The awkward thing about this site is that it is greasy and negatively charged at once. Carboxylates sit beside tyrosines, a phenylalanine and aliphatic side chains, mostly on helices, with a little loop at the edge. A binder has to answer the acids without giving up the nonpolar contact, and it is not obvious in advance which of its side chains should do which job.

The target was an EF-hand domain-containing protein from *Ruegeria arenilitoris*, possibly one domain of a longer chain. The binder was a nanobody. Every structure, contact and ranking below was computed by a model; nothing was measured. Residue numbers run sequentially along each chain, so they are not Kabat or IMGT numbers.

Target sequence: MAFGKDGPLIKRSIKELLEKAGLEDDGLLDESEFIKILMHASAQRFGMAIELFFGATGIAKKYESQRLSIEHFAEGYYERMNCDDALNPFLSHDWRSIDTTIAMDRHIKESRQIRRRPRQS
Starting nanobody: QVQLVESGGGLVQAGGSLRLACIASGRTSDIKATAWFRQAPGKEREFVAAIRQVGGRTYYGESVKGRFTISRDNAKNTVYLQMNRLKPEDTAVYFCAAVLVLLYSLGSPSNYDFWGQGTQVTVSS

Modelled complex:
Amino acid sequence: MAFGKDGPLIKRSIKELLEKAGLEDDGLLDESEFIKILMHASAQRFGMAIELFFGATGIAKKYESQRLSIEHFAEGYYERMNCDDALNPFLSHDWRSIDTTIAMDRHIKESRQIRRRPRQS
Amino acid sequence: QVQLVESGGGLVQAGGSLRLACIASGRTSDIKATAWFRQAPGKEREFVAAIRQVGGRTYYGESVKGRFTISRDNAKNTVYLQMNRLKPEDTAVYFCAAVLVLLYSLGSPSNYDFWGQGTQVTVSS
Repeated sequence: MAFGKDGPLIKRSIKELLEKAGLEDDGLLDESEFIKILMHASAQRFGMAIELFFGATGIAKKYESQRLSIEHFAEGYYERMNCDDALNPFLSHDWRSIDTTIAMDRHIKESRQIRRRPRQS
Repeated sequence: QVQLVESGGGLVQAGGSLRLACIASGRTSDIKATAWFRQAPGKEREFVAAIRQVGGRTYYGESVKGRFTISRDNAKNTVYLQMNRLKPEDTAVYFCAAVLVLLYSLGSPSNYDFWGQGTQVTVSS
């Protein structure tokens, strides 16, 4: 998974989803630095970048925001990864130094331990 | 431009309670976090508590955890600090501060852009 090759693809995918959701982003998704942060936070996993986006939109809707901002991504990341603020890539100017694979590996392992079964009708 | 005004300070007996308010005006929609700091005579400013605008997550200095509660009323642009079980060592000038950029470190005074004038809290034995 090449980091630089996935940036343009994720940007296009999220822009399409944002338009369908009817949210404004005030140019956030046009910032190449933000897209790099998003891919780093997802540990270069395209599906996780999409899940982080949906988490952020959920935060924006919960607070009735008309605009998706990096704050929504920061809170959504915290909720999903349960990390200290210093390890949250959306909160740090030096996000490149944060090892997001530790939190990601824990998250994936915990998600595999949770299974939903159909309810009896 | 953001202006912050503290109120609610005063003299209180040890074991008592006090509620501080920080009222924000101006471009309050730009605030990303609001914090309380305190400074006793001859000491550096000490982090007390902070609250984030989005998510409302709260943070406390170790010396006040379990005794102080920070909260926000968005309709009034006001952040409160409820101080319970006060001790003489809580005596200080309490300052409200706000930051307009998203930061992971909310405990450093140098990261805050706007400050109130401070309100005196004195806890007697």

The target's acids at this site were E71, E75 and D85, and its less polar surface included Y63, I70, Y78, F90 and L91. In the starting model, the binder's K32 (CDR1) paired with E71. From CDR2, R52 and R57 both formed salt bridges with D85, Y59 hydrogen-bonded to D85, V54 rested on E71, and the backbone of G55 hydrogen-bonded to Y63. From CDR3, L102 covered I70, E71 and L91, while Y104 lay across D85, A86, L91 and S92 and shared a backbone-to-backbone hydrogen bond with L91. This was the first template, and each step below was judged against the best design so far.

The first step made two swaps, R57L in CDR2 and Y104Q in CDR3. R57 had packed on Y78 and paired with D85; Y104 had the broad contact just described. The double variant ranked lower than the template, which was kept. The model did not place either new side chain reliably. A plausible reason is that leucine has no charge to offer D85, though the two swaps were not separated.

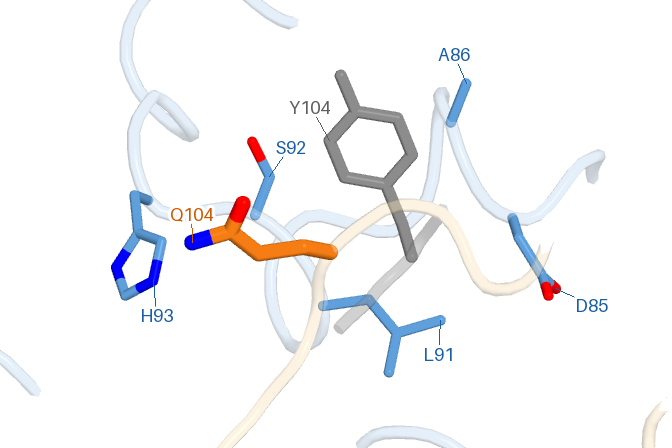
Y104Q laid onto the earlier design's pose, with the old side chain in gray, the new one in orange and target residues D85, A86, L91, S92 and H93 in blue. Dashes in these pictures mark polar contacts in a single prediction; the text follows the consensus of the predictions, so the two can differ.

The next step paired V54K with Y104L. V54 had sat against E71, and Y104 against the D85 to S92 stretch. Predicted binding was weaker, so the template did not change. Neither new residue had a dependable modelled position. Lysine near an acid looks sensible on paper, so charge alone does not explain the result; losing the aromatic ring at 104 may have contributed.

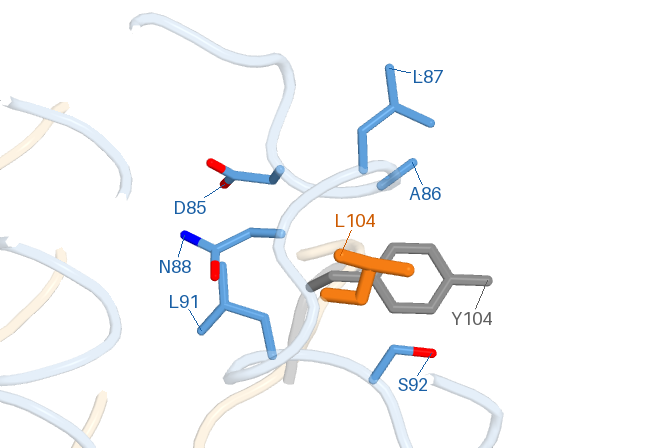
Y104L laid onto the earlier design's pose, with target residues D85, A86, L87, N88, L91 and S92.

Then came R52F in CDR2 with L103A in CDR3. R52 had paired with D85 and packed on L91, while L103 only grazed L91. The variant underperformed the template in silico and was dropped. The new contacts could not be read with confidence. Phenylalanine could in principle suit L91, but it cannot pair with D85, which may be why the combination lost ground.

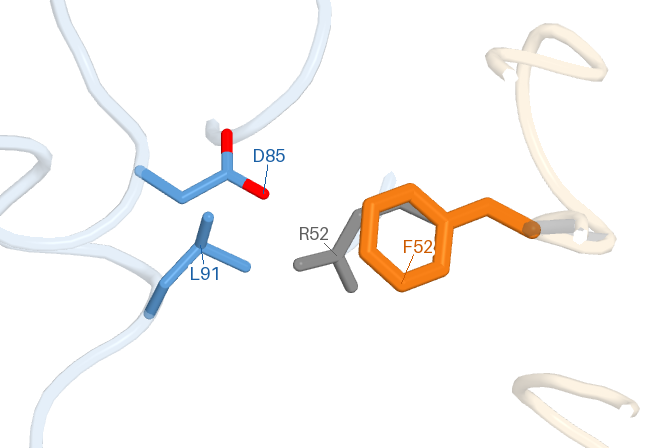
R52F laid onto the earlier design's pose, with target residues D85 and L91.

K32I was a single swap in CDR1, at the lysine that packed on E71 and formed a salt bridge with it. On this template it was predicted to be deleterious, and K32 stayed. The isoleucine's position was uncertain in the model, but the likely cost is simple: an uncharged side chain cannot form that salt bridge.

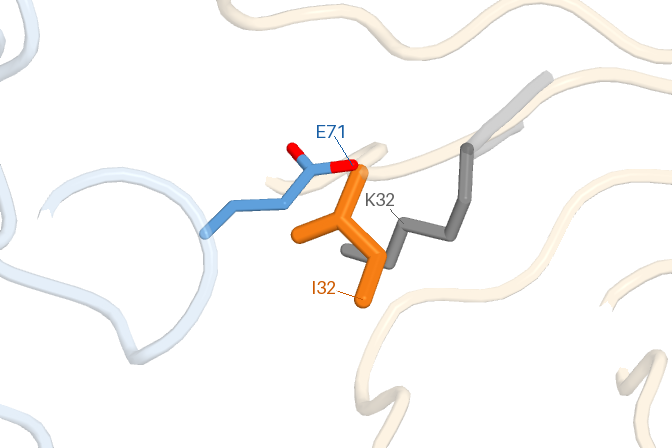
K32I in close-up, with target residue E71.

The following step combined R52Y, Y59D and Y104M. That touched the salt bridge from R52 to D85, the hydrogen bond and packing of Y59 on D85, and the broad contact of Y104. Predicted affinity fell, and the template stood. No new side chain was placed with confidence. Y59D probably hurt, since it put a negative charge where the old residue had faced the target's own D85, but three swaps together cannot be ranked by blame.

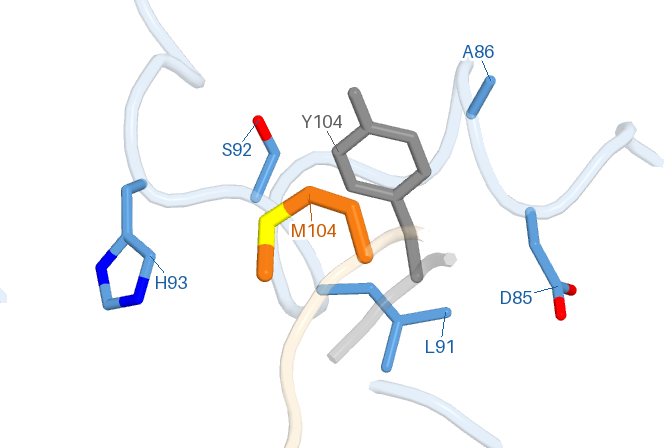
Y104M laid onto the earlier design's pose, with target residues D85, A86, L91, S92 and H93.

R52Y was then tried with Y59N, so both swaps fell on CDR2 residues that contacted D85. This pair also ranked lower than the template and was not carried forward. Again the modelled positions were not firm enough to interpret. Tyrosine at 52 is neutral, so the charge pairing with D85 would be lost, whatever asparagine did at 59.

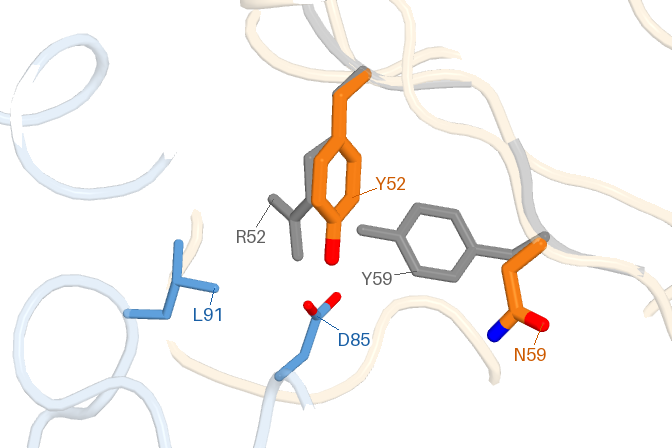
R52Y and Y59N laid onto the earlier design's pose, with target residues D85 and L91.

The next step made three swaps, K32I, V54I and L102T. K32 had its salt bridge with E71, V54 packed on E71, and L102 covered I70, E71 and L91. The triple variant outperformed the template in silico and became the new one. I32 still packed on E71, I54 now reached Y63, E71, H72 and E75, and T102 had no steady contact. The larger aliphatic side chain at 54 is a reasonable source of the gain. K32I alone had ranked lower on the earlier template, so it is unlikely to explain the result by itself, but V54I and L102T were never separated.

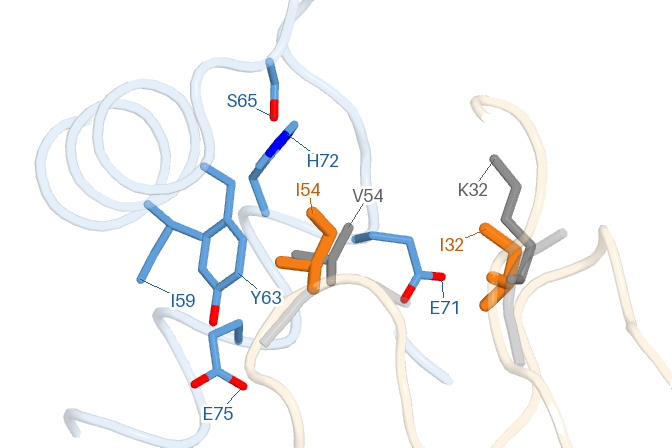
V54I and K32I in close-up, with target residues I59, Y63, S65, E71, H72 and E75.

On that new template, I32Y, Y59V and Y104F were made together. I32 packed on E71 and Y59 held D85 by packing and a hydrogen bond, while Y104 in this model only brushed L91. Predicted binding was much weaker, and the template was kept. None of the three replacements had a trustworthy position. Valine's side chain cannot hydrogen-bond to D85, which may account for part of the drop.

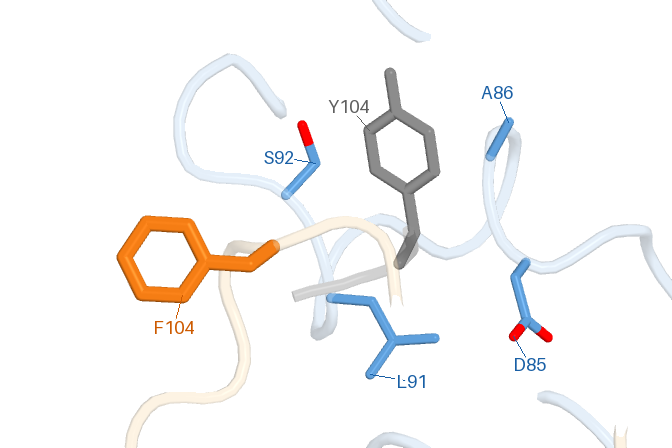
Y104F laid onto the earlier design's pose, with target residues D85, A86, L91 and S92.

Y59W tested position 59 alone, replacing the tyrosine that packed on D85 and hydrogen-bonded to it. It ranked far lower, so Y59 remained. The model gave no clear view of the tryptophan. Since it is aromatic too, a ring alone was evidently not enough; its greater bulk and missing hydroxyl are the likely problems.

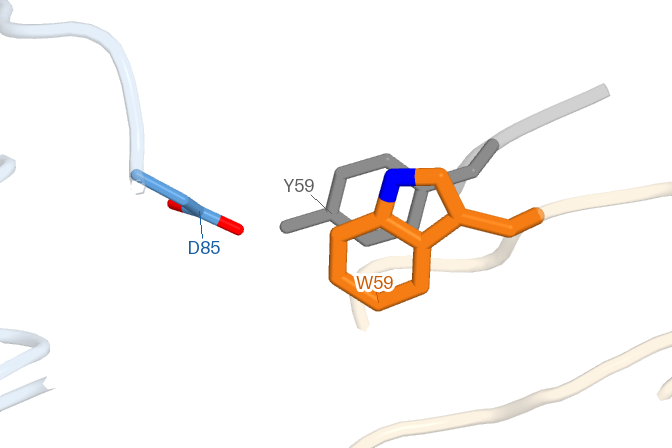
Y59W in close-up, with target residue D85.

L103Q was another single swap, in CDR3, at a leucine that made only marginal contact with L91. Predicted affinity rose, and Q103 entered the template. The glutamine itself touched L91 no more than the leucine had. The visible changes were next door: T102 now packed on I70, and Y104 packed on L91 and S92. The benefit may therefore have come through the neighbors rather than from the new side chain directly.

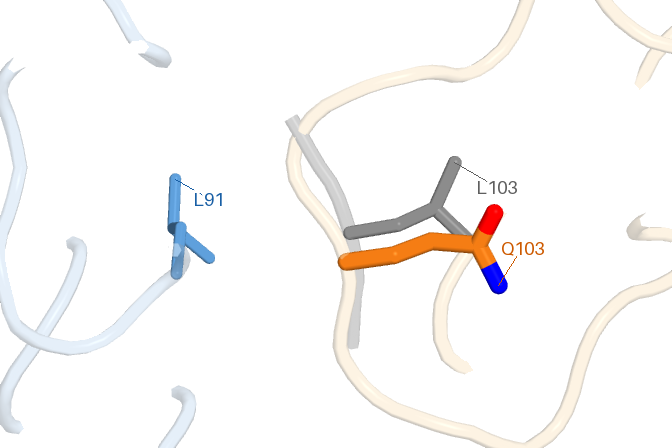
L103Q in close-up, with target residue L91.

Two more CDR3 swaps followed, V101T and S105D. Neither V101 nor S105 had a steady contact with the target. The pair ranked higher than the template and replaced it. T101 and D105 made no steady contact either, so the modelled interface does not explain the gain, and nothing shows which swap mattered.

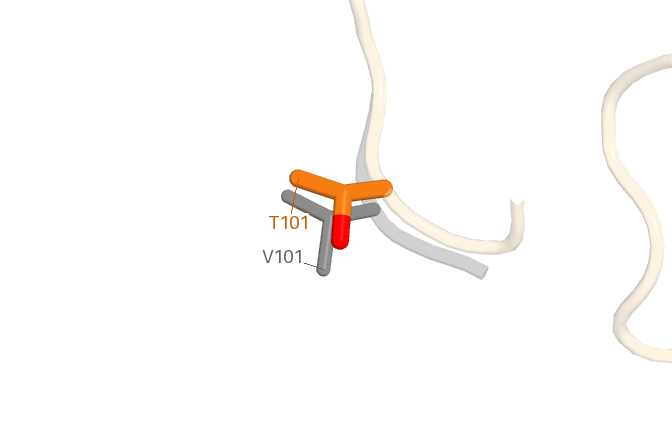
V101T in close-up, with no target residue near enough to be drawn.

G55R replaced the CDR2 glycine whose backbone hydrogen-bonded to Y63. This single swap was predicted to be deleterious, so G55 stayed. The arginine did find acids, packing on E75 and forming salt bridges with E75 and E79, but it also sat near the positively charged K62, and the hydrogen bond to Y63 was gone. The new salt bridges apparently did not repay those costs.

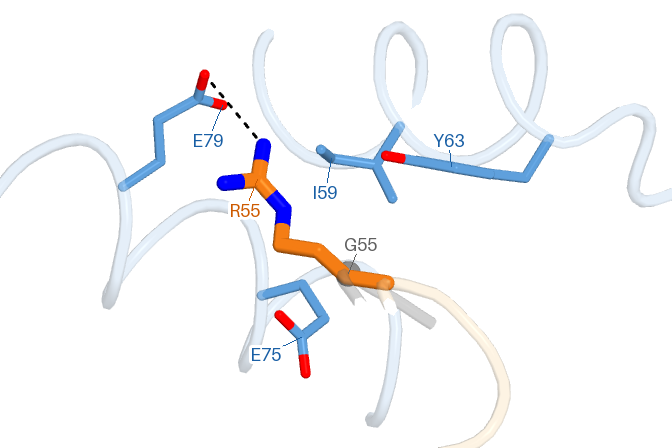
G55R in close-up, with target residues I59, Y63, E75 and E79.

The next step combined I32V, I54R and Y104K. I32 packed on E71, I54 covered Y63, E71, H72 and E75, and Y104 was back to its broad contact with D85, A86, L91 and S92, including the backbone hydrogen bond. Predicted affinity fell sharply, leaving the template in place. The new side chains were not placed reliably. Arginine and lysine might have been expected to like an acidic site, but neither replaces the nonpolar surface that was removed.

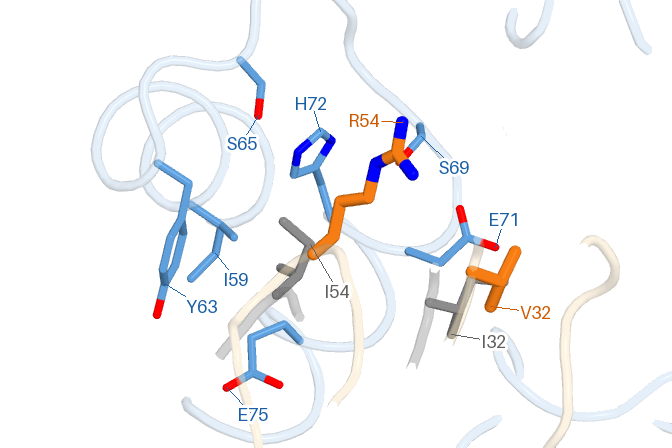
I54R and I32V in close-up, with target residues I59, Y63, S65, S69, E71, H72 and E75.

I54T and Y59S came next, shortening two CDR2 side chains: the isoleucine on Y63, E71, H72 and E75, and the tyrosine on D85. The variant ranked far below the template and was discarded. T54 kept E71 and E75 but lost Y63 and H72, while S59 had no steady contact at all. Both replacements were probably too small to cover the same surface.

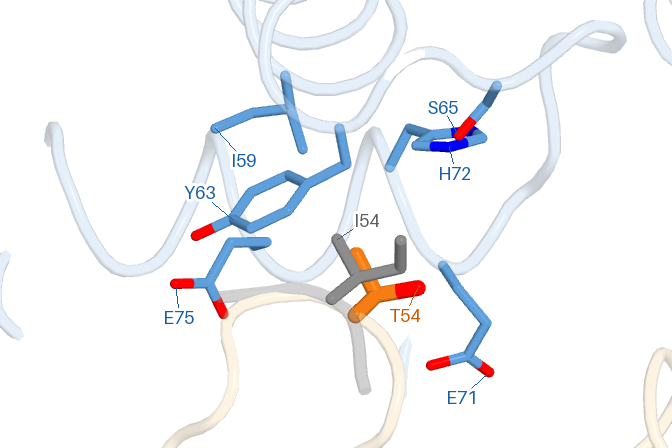
I54T in close-up, with target residues I59, Y63, S65, E71, H72 and E75.

G55R returned alongside Y59I, affecting the backbone hydrogen bond to Y63 and the tyrosine's hold on D85. Predicted binding was much weaker, and neither swap was kept. The new positions were unclear in the model. Isoleucine is nonpolar, so its side chain could not restore the hydrogen bond to D85.

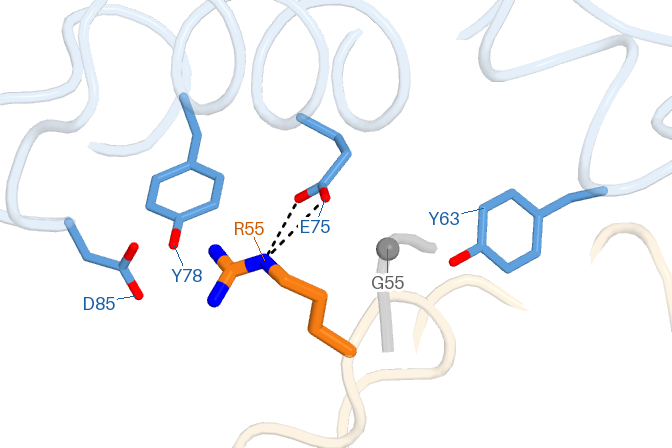
G55R in close-up, with target residues Y63, E75, Y78 and D85.

The last step joined Q53L, G55R and Y104V. Q53 had lightly touched Y63, G55 held Y63 through its backbone, and Y104 had its usual broad contact. The variant ranked far lower, and the template survived. R55 packed on Y63 and E75 and paired with E75 and E79, and R52 gained a salt bridge with E71. Against that, L53 had no steady contact, I54 lost its packing on E75, and the hydrogen bonds from 55 to Y63 and between 104 and L91 disappeared. V104 still packed on the same four residues, so packing there was not sufficient; the lost hydrogen bonds may matter more.

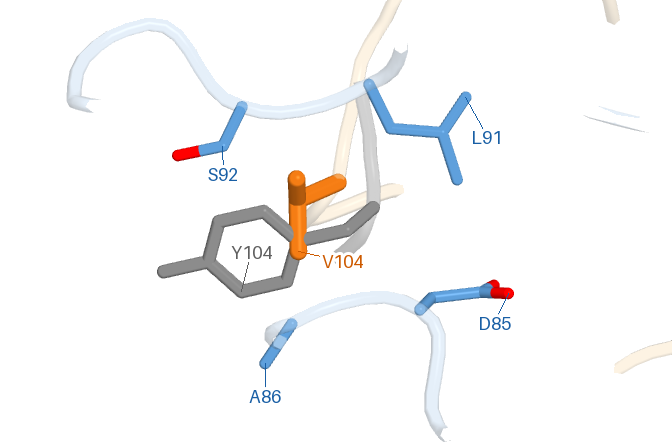
Y104V in close-up, with target residues D85, A86, L91 and S92.

The best design overall was therefore the template reached with V101T and S105D. It carried K32I, V54I, V101T, L102T, L103Q and S105D, and it ranked far higher than the starting nanobody, with moderate confidence in its modelled interface.

Final nanobody: QVQLVESGGGLVQAGGSLRLACIASGRTSDIIATAWFRQAPGKEREFVAAIRQIGGRTYYGESVKGRFTISRDNAKNTVYLQMNRLKPEDTAVYFCAAVLTTQYDLGSPSNYDFWGQGTQVTVSS

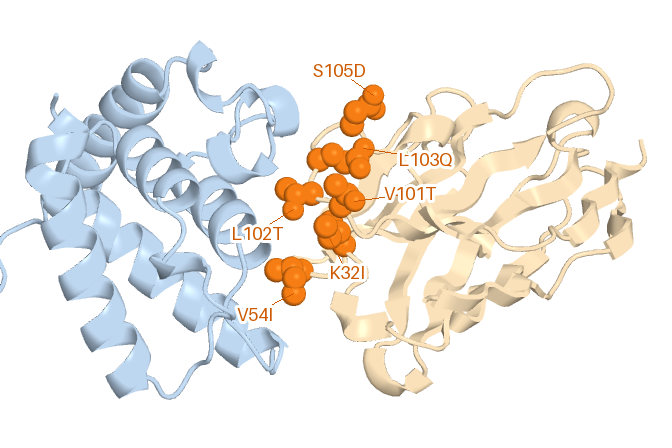
The whole final complex, with the target in pale blue, the binder in pale orange and the side chains that differ from the start as orange spheres.

For this target, the predictions favor a CDR2-centered interface with support from CDR3. Position 59 had the clearest preference: tyrosine, packing on D85 and hydrogen-bonding to it. Tryptophan failed there alone, and every other replacement failed in combination. Position 55 favored glycine, whose backbone reached Y63; arginine lost even when it gained salt bridges. Position 54 seemed to want a medium-sized aliphatic residue, with isoleucine covering Y63, E71, H72 and E75, although its benefit was never isolated.

Arginine at 52 and 57 looks worth keeping for D85, with R57 also pairing with E75 in the final model, but their replacements were tested only alongside other swaps. The same caution applies to Y104: glutamine, leucine, methionine, phenylalanine, lysine and valine all appeared in losing combinations, never alone. At 32, lysine was better than isoleucine on the starting template, yet isoleucine worked within the improved set, so the choice depends on its surroundings. In the rest of CDR3, polar residues at 101, 102, 103 and 105 were compatible with stronger predicted binding, though only L103Q was shown to help by itself. What the predictions advise against is adding positive charge simply because the site is acidic, if the price is a backbone hydrogen bond or well-packed nonpolar surface.